# A nanobody against a Myxococcota carrier domain

The target is a carrier domain-containing protein from Myxococcota: MTSASFGDAMTTYDETLQVTTEILKKHVDGDRTIRPNDHIQNDLGLDSLGVMELVADIEDRFHVTIPNDVLTDISTVEDVAKALVKLKAADQSASA

The starting nanobody is: QVQLVESGGGLVQAGGSLRLSCAVSGRTSSILALGWFRQAPGKEREFVAGINVSDGNTYVADSAKGRFTISRDNAKNSVYLQMDSLKPEDTALYYCAALPPSRSGGSRGLLGVRYWGQGTQVTVSS

Predicted structure:
Amino acid sequence: MTSASFGDAMTTYDETLQVTTEILKKHVDGDRTIRPNDHIQNDLGLDSLGVMELVADIEDRFHVTIPNDVLTDISTVEDVAKALVKLKAADQSASA
Amino acid sequence: QVQLVESGGGLVQAGGSLRLSCAVSGRTSSILALGWFRQAPGKEREFVAGINVSDGNTYVADSAKGRFTISRDNAKNSVYLQMDSLKPEDTALYYCAALPPSRSGGSRGLLGVRYWGQGTQVTVSS
């Protein structure tokens, strides 16, 4: 069994969600379990400065710029992952 | 819509001081947070300092604690970063950032739109 065997079965969304969750752990107090339907502010407790910092970390990790009109649609952890998958797909099309 | 213009960067010797300014214009009455980030060549952006506007609390990154102070002048719509005891490691392009609420959420737009200034260069020589 190769080191990548389970990774081959994961969707781009699942990988993006996993990385997003890893980034969020740096911004969430304690060792709380982070779930896809958690609200970033209401459930995970990030304030406005925490959001500003989180978004910058996400953009740097994924090498994207999240447009303001996309940011307004994000409230949960899975919303971030969905937005990133969409942005990465659009970026690849523009590069081609 | 919010516009941010940074100023105050320049060349300074290690141990010196600089004061960065960020002029904030446009829809400023609803801004939730204001802050400073920096990016050195080949590095990721780093949060430096910020103000949570609702309660006035300030936060400074560990790398800058005790050396940098963030402040706001509501009358001039300006945010300042006082940088003391500067080190060569502080050399970077410094960006002002603002987080106004989203269009759909009055006071609840915490994952709202975000605006960046153009950046101002700070170079600290040894």

The largely helical site includes the target's hydrophobic L49, V51, M52, V55, L71 and I74, alongside acidic D47, E53, D57, E59 and D60. Nanobody numbering is sequential along the chain. Every structure, and every gain, loss or tie in binding, is a computational estimate rather than a measurement.

## 1. G112K

The starting nanobody is the current lead, and its CDR3 residue G112 grazes target L71. The G112K substitution sharply reduces predicted affinity. No reliable pose emerges, perhaps because a long, charged side chain cannot fit beside this hydrophobic surface.

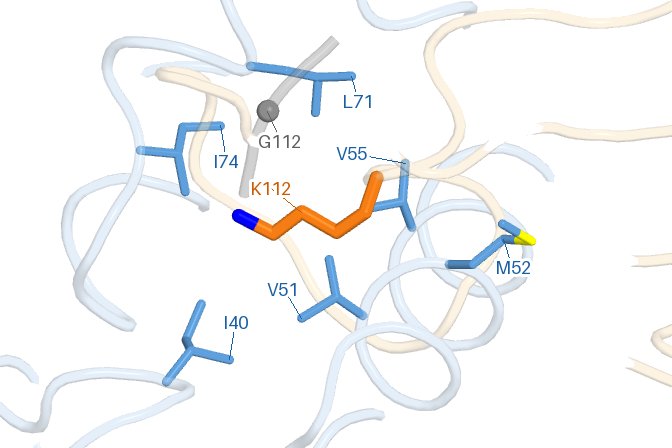
G112K is superimposed near target V51, M52, V55 and L71, with the old side chain gray, the new one orange and target residues blue. Only one of the repeated predictions is pictured each time, with dashes for its possible hydrogen bonds; the description keeps to bonds found in a majority of the models.

## 2. L32Q

L32, in CDR1, brushes target S48. In this binder, L32Q reduces modelled binding. The pose becomes uncertain, which so slight a contact does not explain.

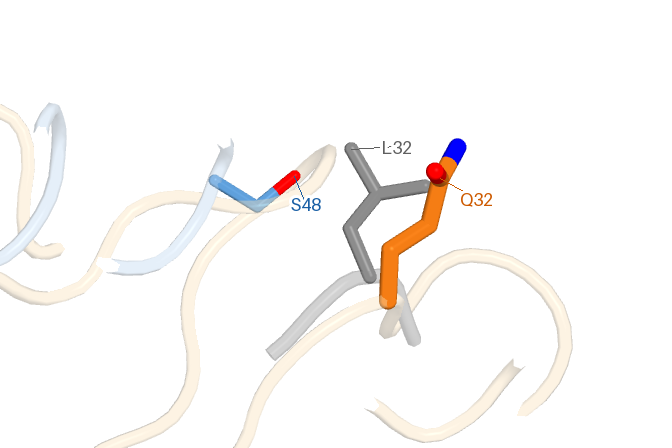
L32Q is superimposed beside target S48.

## 3. A33T

A33, in CDR1, rests against target S48 and L49. The A33T variant is predicted to bind much worse. It has no dependable pose; threonine's branched side chain may crowd a space suited to a methyl group.

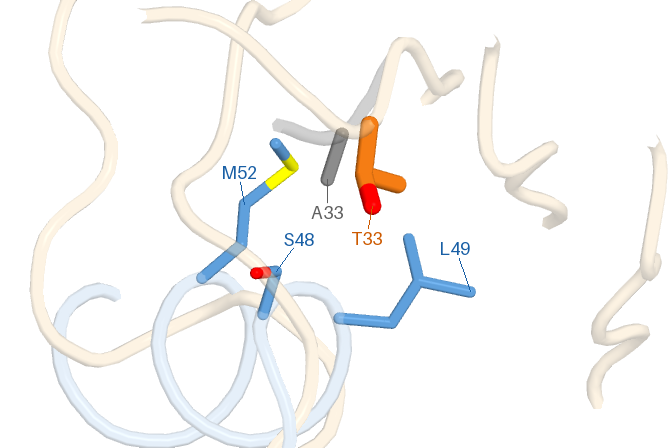
A33T is superimposed near target S48, L49 and M52.

## 4. Y59I + G112D

Y59 in CDR2 lightly touches target L49, and G112 grazes target L71. The paired substitutions reduce predicted affinity. The pose is unresolved, and either mutation could be responsible.

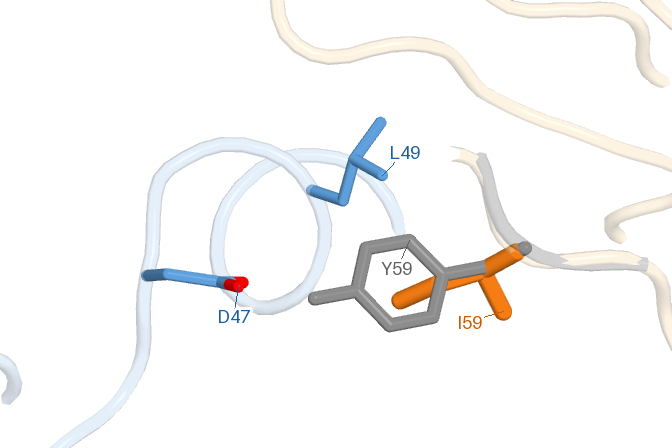
Y59I is superimposed near target D47 and L49.

## 5. L110G

L110, in CDR3, makes only glancing contact with target Q41. In this binder, L110G boosts computed binding, and the variant becomes the current lead. G110 skims target Q41, L71, T72, I74 and S75, while neighboring L111 gains a backbone hydrogen bond to target L71. Glycine's small size and flexibility probably let the loop settle closer.

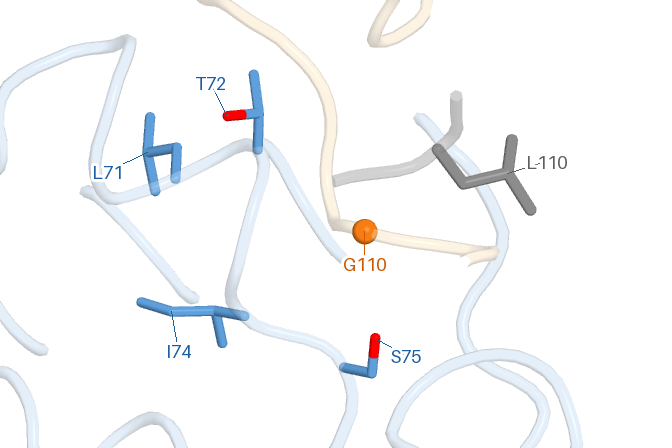
L110G is superimposed near target L71, T72, I74 and S75.

## 6. G105E + G112K

In CDR3, G105 has no persistent contact, while G112 brushes target L71 and T72. This variant is expected to bind far worse. No convincing pose forms, as with G112K alone, so the lysine may be sufficient cause.

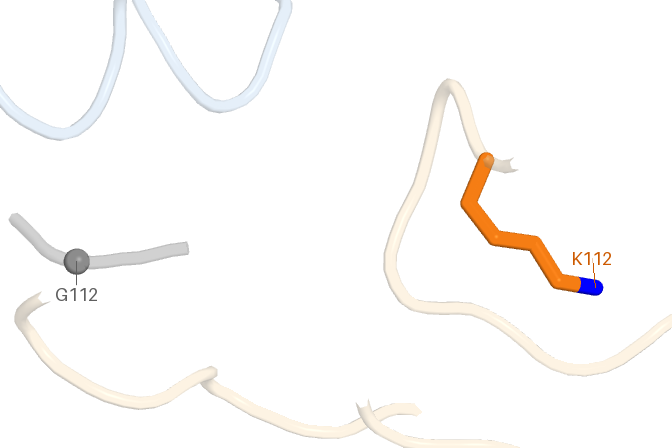
G112K is superimposed, with no target residue close enough to draw.

## 7. L111T + G112V

L111 packs against target I40, Q41, V51 and I74 and shares backbone hydrogen bonds with target L71 and I74; G112 grazes target L71 and T72. These substitutions greatly reduce predicted affinity. The pose is unreliable. Threonine may underfill the hydrophobic patch, valine may constrain the loop, or both.

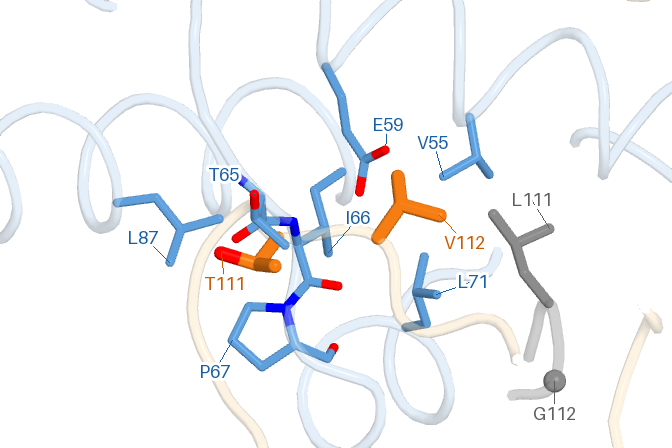
L111T + G112V is superimposed near target V55, E59, I66 and L71.

## 8. S104R + G109F

In CDR3, S104 brushes target T72, and G109 brushes target I74 and S75. In this binder, the pair severely reduces modelled binding. Both mutations add bulk, but without a trustworthy pose the cause remains open.

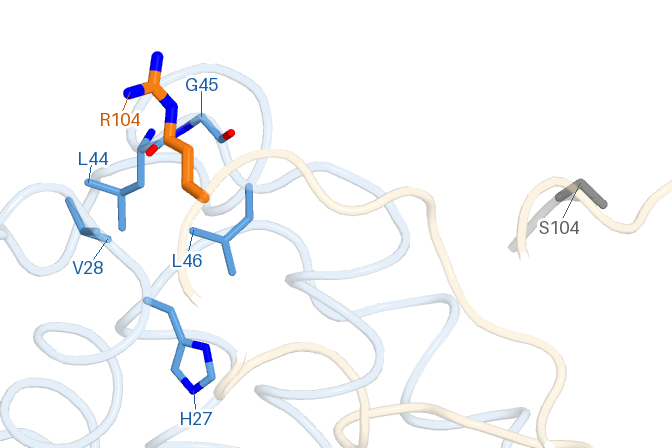
S104R is superimposed near target H27, V28, L44 and L46.

## 9. V53A + V113E + R114L

V53 in CDR2 has no lasting contact. In CDR3, V113 rests on target N68, while R114 forms a salt bridge with target E59 and a backbone hydrogen bond to N68. The variant is predicted to bind far better and becomes the current lead.

A53 stays clear of the target, E113 still rests on target N68, and L114 packs against target M52 and V55. Binder A33 and L99 gain contact with target M52 as binder A97 loses it. Covering these hydrophobic side chains plausibly outweighs the lost salt bridge, although no mutation is tested alone.

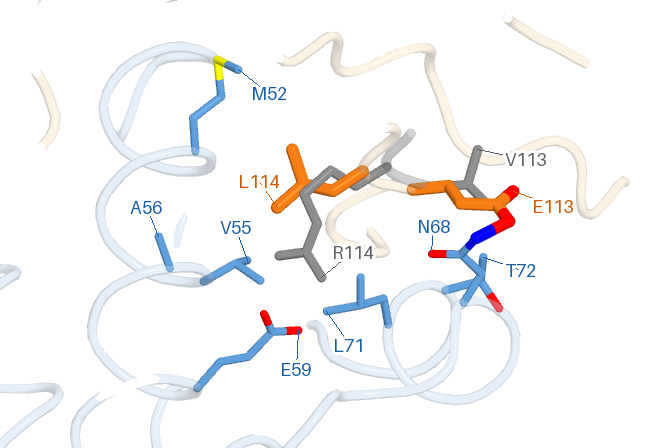
R114L and V113E are shown with target M52, V55, E59 and N68.

## 10. G50R + G109D + L114I

G50 in CDR2 grazes target L49, G109 skims target H39, Q41, I74 and S75, and L114 covers target M52 and V55. The substitutions sharply reduce predicted affinity.

R50 presses on target L49, D109 brushes target T72 and S75, and I114 keeps the hydrophobic packing. However, the pose shifts, and binder A33, F37 and N52 lose packing on target M52, A56 and L49, respectively. Arginine's bulk may displace the binder, but its effect is not isolated.

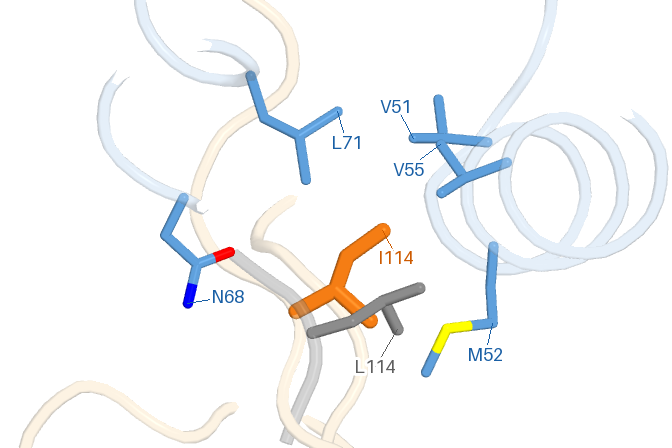
L114I is shown with target V51, M52, V55, N68 and L71.

## 11. P100A + G109Y

P100, in CDR3, has no steady contact, and G109 skims target H39, Q41, I74 and S75. In this binder, the pair boosts computed binding, giving a new current lead.

A100 also stays clear, and Y109 only brushes target H39, N42, I74 and S75. Binder A33 trades target M52 for L49, on which binder Y59 now packs too, while binder E44 nears the like-charged target D57. The benefit may be indirect, since replacing proline frees the backbone, but either mutation could contribute.

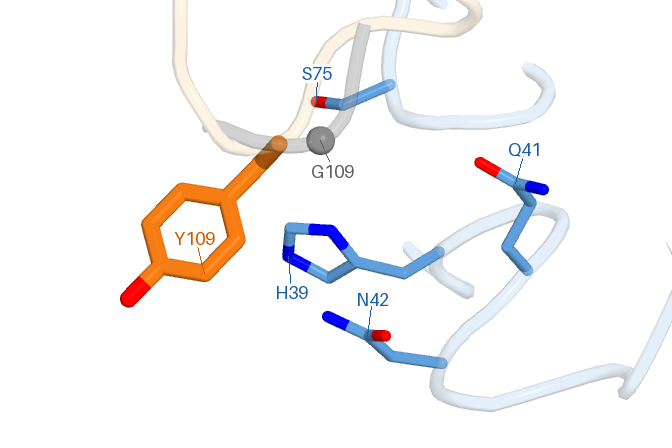
G109Y is shown with target H39, Q41, N42 and S75.

## 12. N52W

N52, in CDR2, hydrogen-bonds to target D47. The N52W variant is expected to bind about equally, so the current lead stands. Tryptophan keeps the hydrogen bond and packs against target D47 and L49, but binder Y59 loses its packing on L49. These changes may cancel.

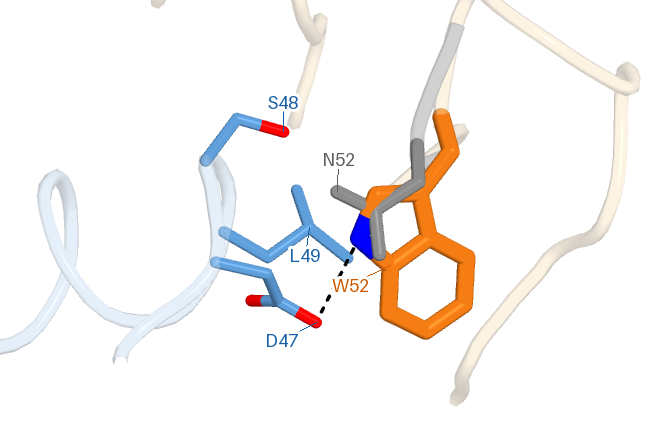
N52W is shown with target D47, S48 and L49.

## 13. Y59N

Y59 lies against target L49. The Y59N substitution is roughly neutral for predicted affinity and is not retained. N59 only grazes target L49 and E53, binder S107 gains contact with target D73, and binder E44 loses its salt bridge to target R61. The aromatic ring appears dispensable.

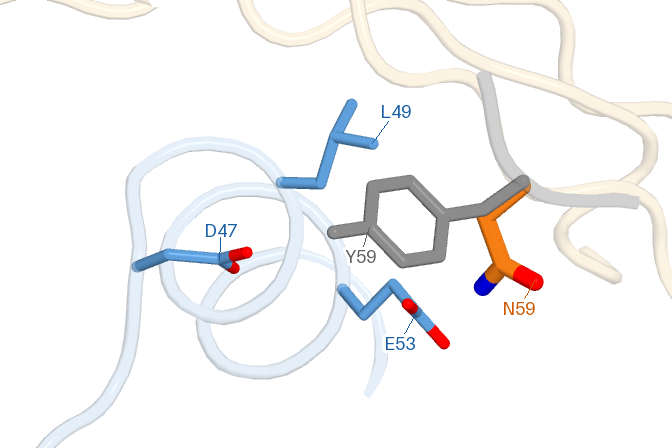
Y59N is shown with target D47, L49 and E53.

## 14. G110D + L111V + G112N

L111 packs against target I40, Q41, V51, L71 and I74, while the flanking glycines skim the surface around target L71 and T72. In this binder, the mutations greatly reduce modelled binding. The pose changes: D110 makes a backbone hydrogen bond to target K86, V111 meets target Y13, K82 and V85, and N112 brushes Y13. The altered segment apparently no longer suits its original patch.

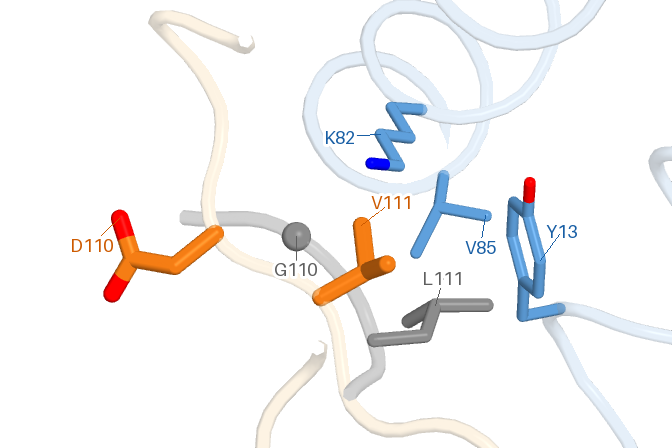
L111V and G110D are superimposed near target Y13, K82 and V85.

## 15. N52A + G110Y + E113G

N52 hydrogen-bonds to target D47, G110 skims target Q41 and the L71–S75 stretch, and E113 rests on target N68 and T72. The variant is predicted to bind much worse. A52 loses the hydrogen bond, Y110 packs on target S75, and G113 only grazes target N68. Lost contacts and a stiffer position 110 could each contribute.

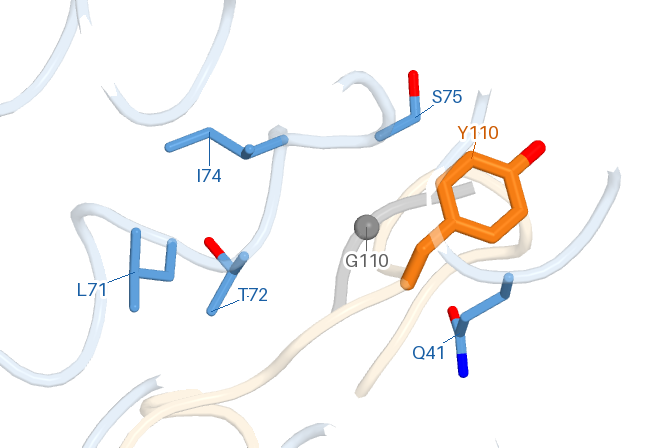
G110Y is shown with target Q41, L71, T72, I74 and S75.

## 16. L32Y + N52H

L32 brushes target S48, and N52 hydrogen-bonds to target D47. The substitutions reduce predicted affinity. Y32 still only brushes S48, while H52 keeps the bond and packs against target D47 and L49. Binder F37 loses target E53, and binder E44 exchanges target R61 for H63. The contacts offer no clear explanation, though L32Q also fared worse.

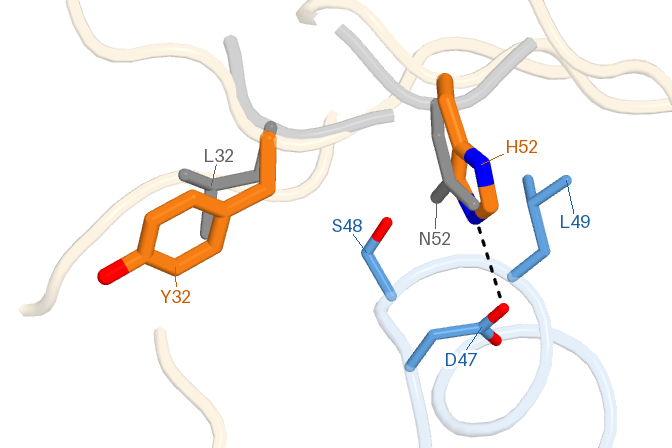
N52H and L32Y are shown with target D47, S48 and L49.

## 17. S107N + Y109G

S107, in CDR3, shares a backbone hydrogen bond with target T72, and Y109 brushes target H39, N42, I74 and S75. In this binder, the pair leaves computed binding about unchanged and is not retained. N107 loses contact, G109 grazes target T72, and binder L111 regains its backbone bond to target L71, perhaps compensating. The tyrosine seems inessential.

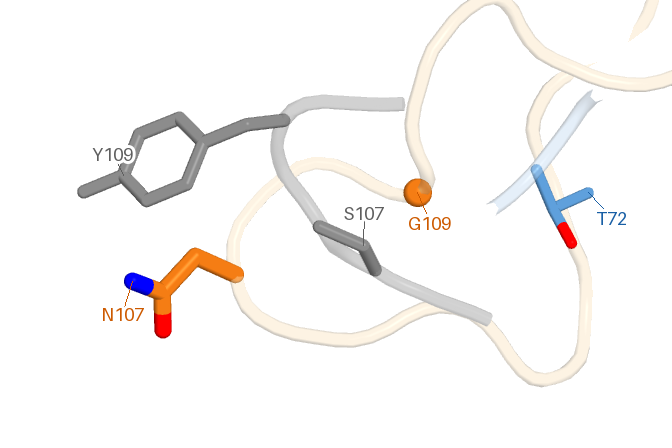
Y109G and S107N are superimposed near target T72.

## What the target wants

The best design overall is design 11, carrying V53A + P100A + G109Y + L110G + V113E + R114L. It has a confidently modelled interface and is predicted to bind far better than the start.

Its sequence is: QVQLVESGGGLVQAGGSLRLSCAVSGRTSSILALGWFRQAPGKEREFVAGINASDGNTYVADSAKGRFTISRDNAKNSVYLQMDSLKPEDTALYYCAALAPSRSGGSRYGLGELYWGQGTQVTVSS

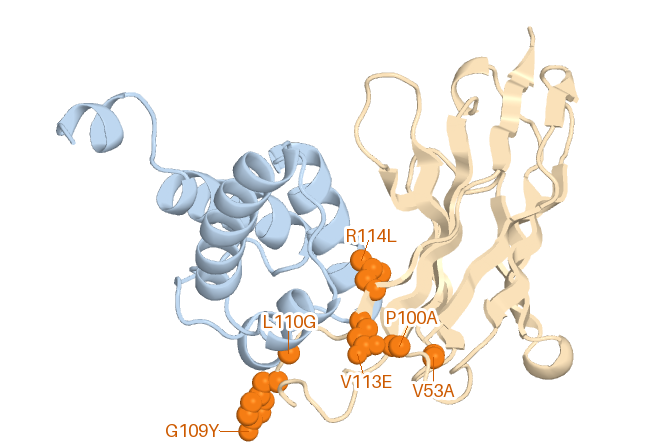
The final complex shows the target in pale blue, the binder in pale orange and side chains that differ from the start as orange spheres.

The predictions favor hydrophobic coverage by CDR3: L111 against target I40, V51, L71 and I74, L114 against target M52 and V55, and L99 against target V51 and M52. Backbone hydrogen bonds from binder L111 to target I74 and from binder L114 to target N68 secure this loop. The framework, never mutated here, adds aromatic packing through F37, F47 and W116, and salt bridges from R45 to target E59 and D60 and from E44 to target R61.

Elsewhere in the binder, the predictions favor a small residue at 33, leucine at 32 and a hydrogen-bond donor at 52 facing target D47, with more latitude at 59, 107 and 109. Above all, they argue against shortening L111 or replacing the glycines at 110 and 112 that flank it, although most of those changes were tried in combination.